Designing an antibody against 8-oxo-dGTP diphosphatase

The target, 8-oxo-dGTP diphosphatase from an Oceanospirillaceae bacterium: MTNQRVEVVAAIVVDSEQRILMAQRADWQHQGGKWEFPGGKTEAHETHLQALARELQEEVDLCIDTQACELFQAVHHDYSDKHVSLYFYLVKQFSGVAKGLEGQPLEWVDAQTLSEMVIPEANRPIAEALLAAWPAHQITDQITD

The starting antibody Fv, with heavy and light variable domains: VH: QVQLQESGPGLVKPSETLSLTCTVSGFSVKDYWLHWVRQAPGKGLEWLGVITGSGNTHYNTPFTSRLTISVDTSKNQFSLKLSSVTAADTAVYYCARRDGSTLDHWGQGTLVTVSS VL: EIVLTQSPDFQSVTPKEKVTITCRASQSVGMFLHWYQQKPDQSPKLLIKHAKTLLSGIPSRFSGSGSGTDFTLTINSLEAEDAATYYCQQSQYYPWTFGQGTKLEIK

Folding the sequences together gives this model.
């Protein structure tokens, strides 16, 4: 089997206090689970931004302005049977009040707190990049691909 | 207004099962992870376990064989059963709601005494 | 299991003095250390989350600091209403654990 390509979109949702939305899933076998950015795999015939809007609505009950979303960083991982690409988008314009629609806990955290959370290792570079821009209020202006 | 209220018998005989119900208002039990915590008279707080809105549970190690936490979404309640109780299980029992990474709302607590 | 050790266990304090309570974790909990206040015959009340973030409605005389394994709760000018037992609690790993508590009384 040649490599399968998997694309995942994830949202860095930033509120007016420069806090970032994180969600936790239950995983008692692994110390209670890891904190994740909201998101998921793209579906057939979706653009990244269509997938992002769908995932945020389904998971955290937010309606996002996709034309205001900006690619923050992409991370690529090669595994023996697949290539996984994660595309992290800044989401600064949205409506609604975030709620875990599967009951998952949500947390709005500053970048320092994020850097000390238990998160998937693939997300560690994103947390570090966000911390490097903190507290300048200019997370997007400090980060380049 | 978010509220949680514990209810159940205040006296339980040794070797029997302690059974408590937490009735909540101002939120739905399916939308939060829900915890039980107890406090023996004159002692500190002891975490017992957690249940998700879908019924997935995790218990503190000493209680894994005796503790059952369940949720009833139709009644907006969750419950605790602790089997084979002894005097060491005498405590005030609190239900609490997790929001984010903390317990932001607690019930007022109910004392359960284990005595013949 | 992560053990949280508070110091002191008990302190009798004069109003308007500065009070410092420490909490030491047996291994790092990052910023996921929280402080609760419990007055007699009441349920615990969350004061500070993530080591240093004051909850809405909590007086500014309360502050928290630290990360990793060593944390401090400070009351900068003690008032009579602050007589209570204070608990640290970690939420980094299950099982969640509490410190043994620090009881403050007014002289």
């Amino acid at each position: 089997m040649t490599n399968q390509r998997v694309e995942v979109v994830a949202a860095i949702v930033v509120d007016s206090e420069q806090r970032i939305l994180m969600a936790q899933r239950a995983d008692w076998q692994h110390q209670g689970g890891k904190w994740e950015f909201p998101g998921g795999k793209t579906e057939a015939h979706e653009t990244h931004l269509q997938a992002l809007a769908r995932e945020l609505q389904e998971e955290v009950d937010l309606c996002i302005d996709t034309q205001a979303c900006e690619l923050f960083q992409a991370v690529h991982h090669d595994y023996s049977d697949k290539h996984v690409s994660l595309y992290f988008y800044l989401v600064k314009q949205f409506s609604g009040v975030a709620k875990g629609l599967e009951g998952q806990p949500l947390e709005w955290v500053d970048a320092q707190t994020l850097s000390e959370m238990v998160i998937p290792e693939a997300n560690r570079p994103i947390a570090e990049a966000l911390l490097a821009a903190w507290p300048a209020h200019q997370i997007t202006d400090q980060i380049t691909d | 207004q978010v509220q949680l209220q514990e209810s159940g018998p205040g006296l339980v005989k040794p070797s029997e099962t302690l059974s408590l119900t937490c009735t909540v208002s101002g939120f739905s039990v399916k939308d939060y992870w829900l915890h039980w915590v107890r406090q023996a008279p004159g002692k500190g707080l002891e975490w017992l376990g957690v249940i998700t809105g879908s019924g997935n549970t995790h218990y503190n190690t000493p209680f894994t064989s005796r503790l059952t936490i369940s949720v009833d979404t139709s009644k907006n309640q969750f419950s605790l059963k602790l089997s084979s109780v002894t005097a060491a299980d005498t405590a005030v029992y609190y239900c609490a709601r997790r929001d984010g990474s903390t317990l932001d709302h607690w019930g007022q607590g109910t004392l359960v005494t284990v005595s013949s | 299991e992560i053990v949280l050790t508070q110091s002191p266990d008990f302190q009798s304090v004069t109003p308007k003095e500065k009070v410092t309570i420490t909490c030491r974790a047996s291994q790092s909990v990052g910023m996921f250390l929280h402080w609760y206040q419990q007055k007699p015959d009441q349920s615990p009340k969350l004061l500070i989350k993530h080591a240093k973030t004051l909850l809405s409605g909590i007086p500014s005389r309360f502050s928290g600091s630290g990360s990793g394994t060593d944390f401090t709760l400070t009351i900068n000018s003690l008032e009579a209403e602050d007589a209570a037992t204070y608990y640290c609690q970690q939420s980094q790993y299950y099982p969640w654990t509490f410190g043994q508590g620090t009881k403050l009384e007014i002289k």

At the site, the heavy chain meets target loops around W28 and P105, while the light chain covers target T113 and E116 in a helix and V118 just beyond. Both chains reach target W28 and E107. Numbering is sequential along each chain, and antibody residues are marked heavy or light. All structures, and all judgments of stronger or weaker binding, are computed rather than measured. Each round mutates the parent sequence, the best design so far.

Round 1 tries heavy D31->P/D99->G. Heavy D31 forms a salt bridge with target K99, while heavy D99 has no lasting contact. True or false: variant and parent bind about equally?

Prediction: False, the variant binds far worse. It cannot be placed reliably on the target, so contacts offer no explanation. Proline and glycine may disturb the loops' shapes.

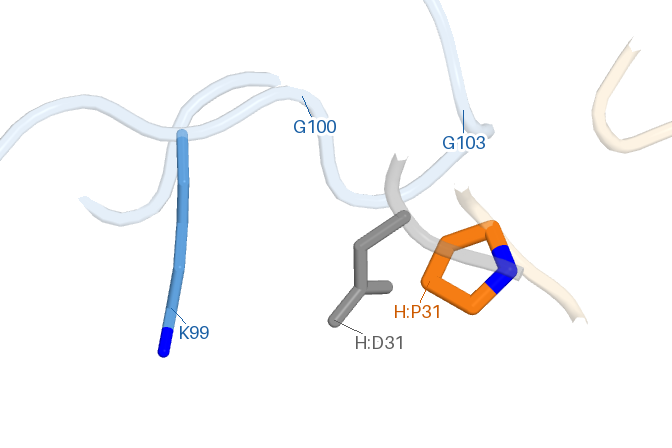
Heavy D31->P near target K99, G100 and G103, with the old side chain gray, the new one orange and target residues blue. In every panel, a dashed line is a polar contact in that particular model; the text goes by what most predictions agree on, which may be fewer bonds.

Round 2 tries heavy H58->N/R98->L. Heavy H58 rests against target W28, and heavy R98, in CDR-H3, hydrogen-bonds to target Q24 and touches P105. Would you expect a looser hold?

Prediction: No, it tightens, and this becomes the parent sequence. Heavy N58 and L98 still touch target W28 and P105 respectively, and heavy W33 gains contact with target Q24 and Q104. Hydrogen bonds to target Q24 and G103 disappear, as does the K99 bridge. Removing a partly buried charge may help, but neither mutation can be credited alone.

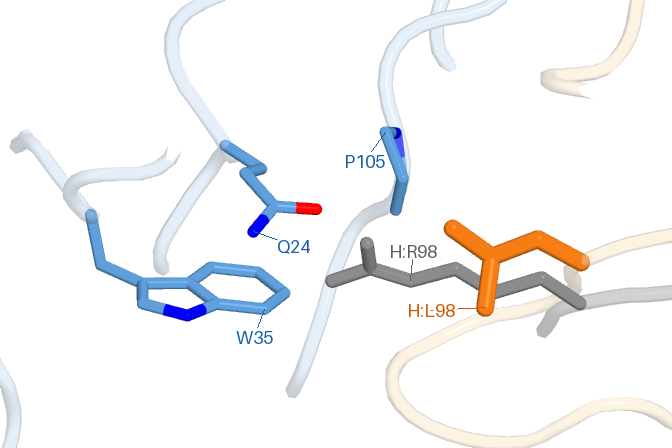
Heavy R98->L near target Q24, W35 and P105.

Round 3 tries light Y94->S in CDR-L3, where the tyrosine lies against target W28 and G33. Should you worry about binding?

Prediction: Yes, it worsens greatly. Serine only grazes target W28, and new contacts elsewhere with target W35 and G103 do not compensate. It is probably too short to fill the space.

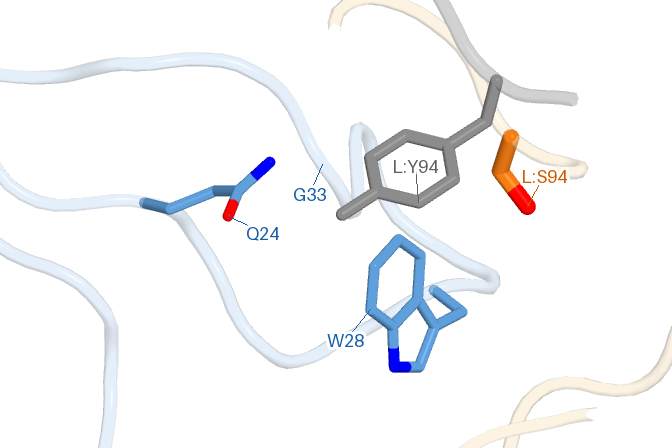
Light Y94->S near target Q24, W28 and G33.

Round 4 tries light Y93->H, replacing the neighboring tyrosine, which leans on target V118. Is binding lost?

Prediction: Yes, it declines sharply, and no reliable complex emerges. The smaller, more polar histidine may be a poor partner for valine, though there are no contacts to confirm this.

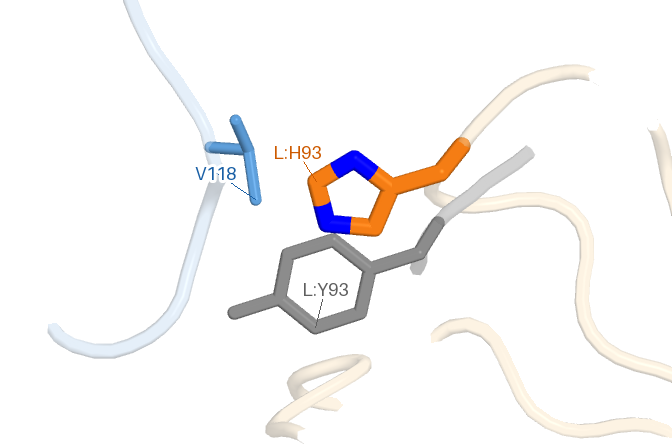
Light Y93->H near target V118.

Round 5 tries heavy N58->L/light Q92->V. The asparagine touches target W28. The glutamine hydrogen-bonds to the backbone of target E116 and lies against M117 and V118. Does the antibody bind more or less avidly?

Prediction: Much less avidly. Heavy L58 still meets target W28, but light V92 only brushes target E116 and V118. Valine's short side chain cannot hydrogen-bond, making it the likelier cause.

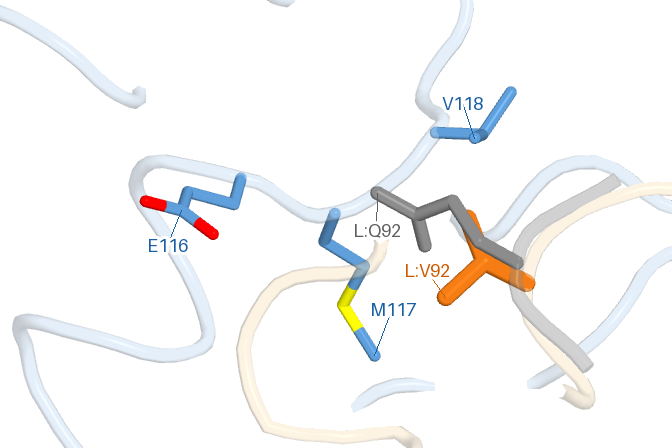
Light Q92->V near target E116, M117 and V118.

Round 6 tries heavy L98->Q, where leucine touches target P105. Does the variant bind more strongly?

Prediction: Yes, and it becomes the parent sequence. Glutamine keeps that contact and restores a hydrogen bond to target Q24, while light M31 gains contact with target Q112. It seems to offer arginine's hydrogen bonding without the charge.

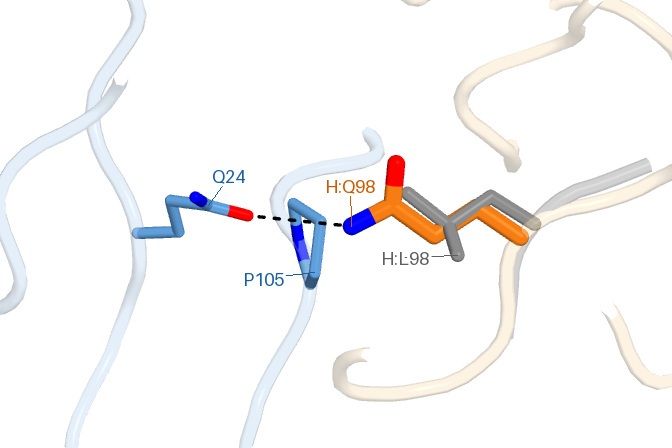
Heavy L98->Q near target Q24 and P105.

Round 7 tries light F32->I/Y93->D. The phenylalanine, in CDR-L1, sits against target T113 and M117, and the tyrosine against target V118. True or false: binding stays about the same?

Prediction: False, it is worse. Isoleucine hardly reaches its partners, and aspartate makes no stable contact. This largely nonpolar patch probably prefers broad aromatic rings, though the two effects cannot be separated.

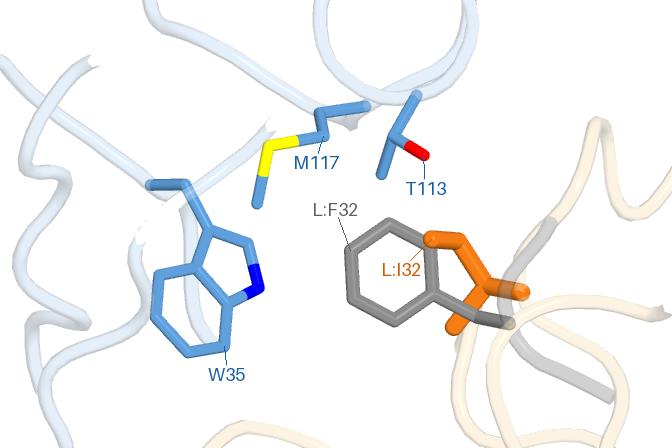
Light F32->I near target W35, T113 and M117.

Round 8 tries light Y94->Q, again replacing the tyrosine beside target W28 and G33. Would you expect the hold to loosen?

Prediction: No, it is about unchanged, and the parent sequence stays. Glutamine contacts target W28 and G32, and its backbone hydrogen-bonds to that of target Q31. Heavy T52 gains contact with target W28, while heavy Q98 leaves target P105. Unlike serine, glutamine appears long enough to stand in for the ring.

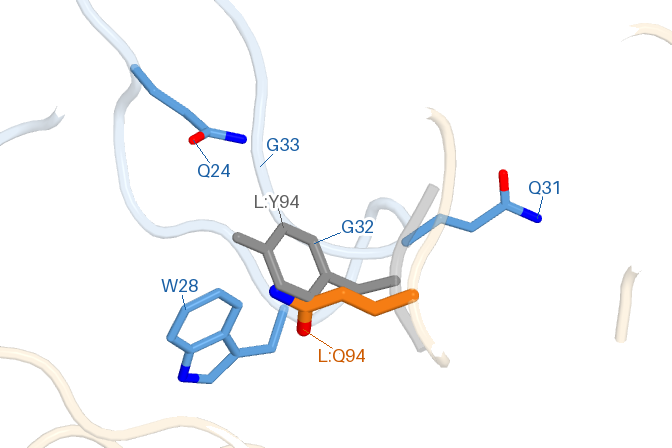
Light Y94->Q near target W28, Q31 and G32.

Round 9 tries heavy G100->I/light G30->K. The heavy glycine skims target Q24, W35 and P105 through E107, and the light one skims target E116. Is there reason to fear for binding?

Prediction: Yes, it is far weaker, with no dependable pose to show why. Isoleucine may crowd the target, or either loop may need glycine's flexibility.

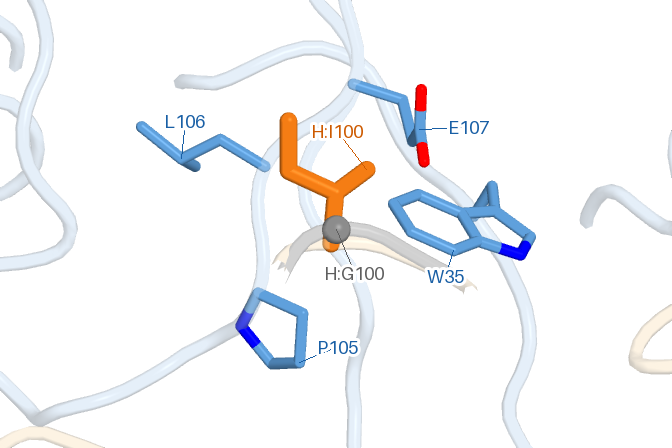
Heavy G100->I, laid onto the parent's pose, near target W35, P105, L106 and E107.

Round 10 tries light H50->N/Y94->Q. The histidine, in CDR-L2, hydrogen-bonds to target E107, and the tyrosine touches target W28 and G33. Is binding lost?

Prediction: No, it improves, and both mutations enter the parent sequence. Light N50 keeps the hydrogen bond, and light Q94 repeats its round 8 contacts. Salt bridges appear from light K49 to target E107 and from light K52 to target D110. Since light Y94->Q alone is neutral, asparagine probably supplies the gain, by itself or with glutamine. Its smaller size may let the lysines approach these acids.

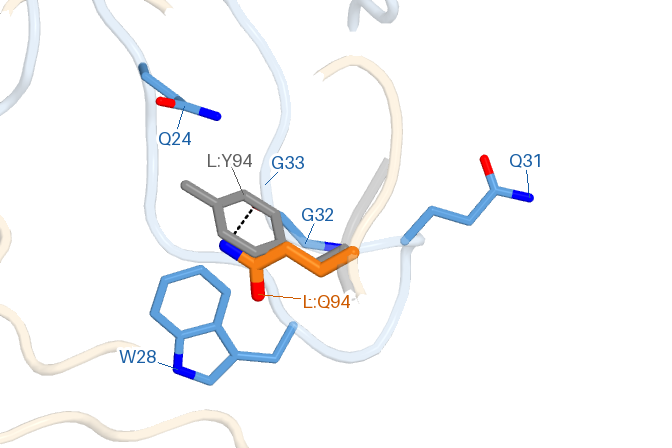
Light Y94->Q near target W28, Q31, G32 and G33.

Round 11 tries light G30->H/K52->M. The glycine grazes target E116, and the lysine pairs with target D110. Is binding more or less avid?

Prediction: Far less avid. Histidine touches and hydrogen-bonds to target E116, but methionine loses the salt bridge, and light M31 and F32 lose contact with target Q112 and W35 respectively. These losses apparently outweigh the new bond.

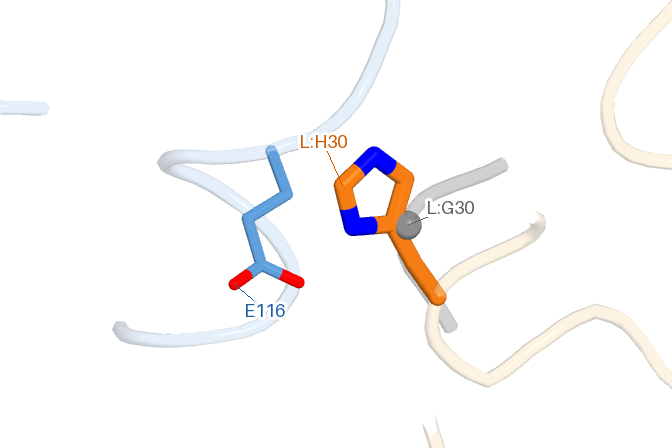
Light G30->H near target E116.

Round 12 tries heavy W33->A in CDR-H1. This tryptophan spans target Q24, R25, A26, W28 and P105. Does the variant bind more strongly?

Prediction: No, more weakly. Of those partners, alanine keeps only W28 and P105. Hydrogen bonds form to the target backbone at E102 and G103, but those to target W28 and Q31 vanish, along with the E107 salt bridge. The interface seems to shift without replacing the large ring's packing.

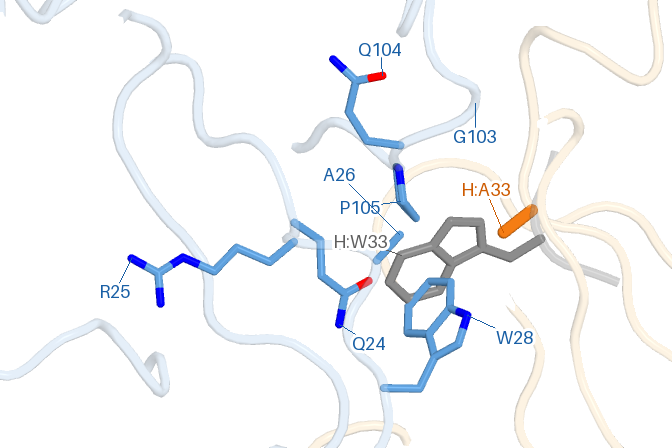
Heavy W33->A near target Q24, R25, A26, W28 and P105.

Round 13 tries heavy Y32->T/light N50->D. The tyrosine brushes target G103, and the asparagine hydrogen-bonds to target E107. True or false: variant and parent bind about equally?

Prediction: False, the variant binds far worse. Threonine still brushes target G103, but aspartate puts a negative charge beside target E107, whose bridge to light K49 is lost. Repulsion is the likely cause.

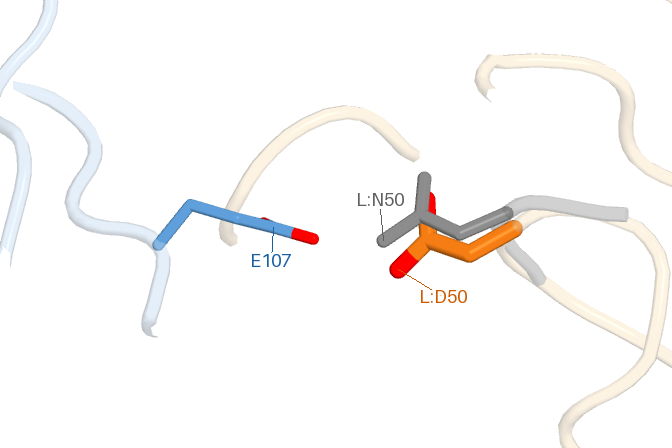
Light N50->D near target E107.

Round 14 tries heavy Y32->G/light K52->L, replacing the tyrosine near target G103 and the lysine paired with target D110. Would you expect a looser hold?

Prediction: Yes, it loosens. Glycine keeps the faint contact, while leucine finds no steady partner. As in round 11, the missing salt bridge is a plausible cause, though neither round isolates it.

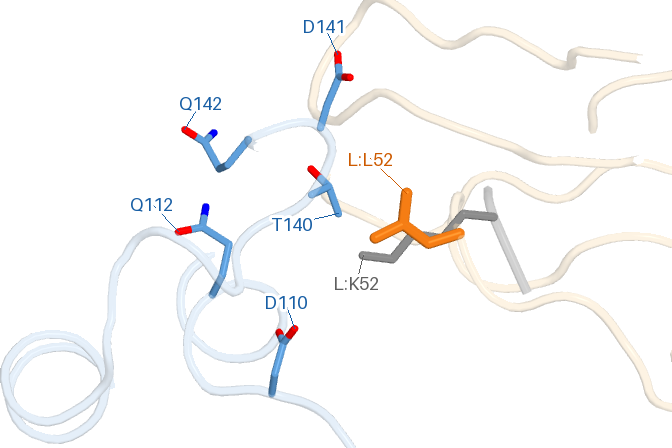
Light K52->L near target D110 and Q112.

Round 15 tries heavy N56->E in CDR-H2, where asparagine now only grazes target W28. Should you worry?

Prediction: No, binding is about the same, and the parent sequence stays. Glutamate just skims target A26 and W28, so its charge probably remains in water.

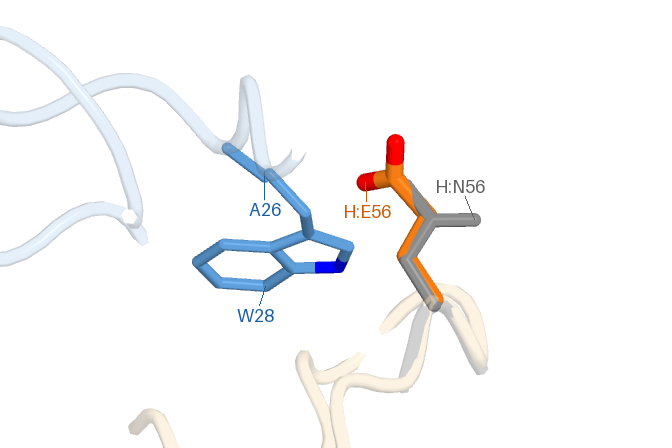
Heavy N56->E near target A26 and W28.

The best design comes from round 10 and is predicted to bind far better than the start. It carries heavy H58->N/R98->Q and light H50->N/Y94->Q: VH: QVQLQESGPGLVKPSETLSLTCTVSGFSVKDYWLHWVRQAPGKGLEWLGVITGSGNTNYNTPFTSRLTISVDTSKNQFSLKLSSVTAADTAVYYCARQDGSTLDHWGQGTLVTVSS VL: EIVLTQSPDFQSVTPKEKVTITCRASQSVGMFLHWYQQKPDQSPKLLIKNAKTLLSGIPSRFSGSGSGTDFTLTINSLEAEDAATYYCQQSQYQPWTFGQGTKLEIK

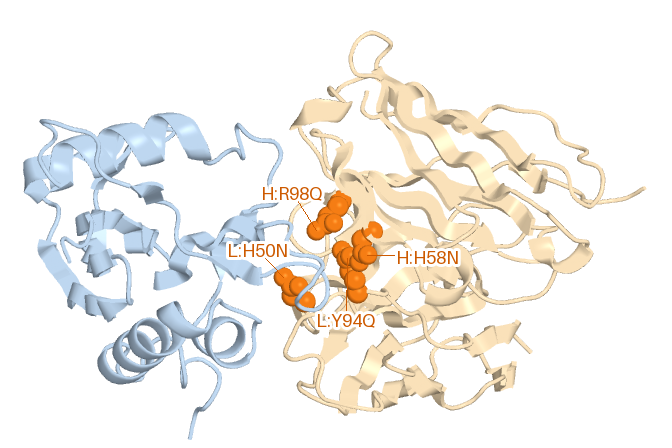
The final complex, with the target pale blue, the antibody pale orange and side chains that differ from the start as orange spheres.

The predictions favor enclosing target W28, with a large aromatic at heavy 33, support from heavy V50, T52 and N58, and tyrosine or glutamine at light 94. At heavy 98 they favor a neutral side chain that hydrogen-bonds to target Q24. Along target T113 to V118, they favor keeping aromatic light F32 and Y93, with light Q92 bonding to the target backbone. The acidic target residues E107 and D110 appear best served by neutral, polar light N50 between positive light K49 and K52.

The same predictions argue against very small side chains at heavy 33 or light 94, and histidine at light 93. Less certainly, because these mutations come in pairs, they discourage an acid at light 50, a nonpolar residue at light 52 or 92, bulk in place of heavy G100 or light G30, and proline at heavy 31 with glycine at heavy 99.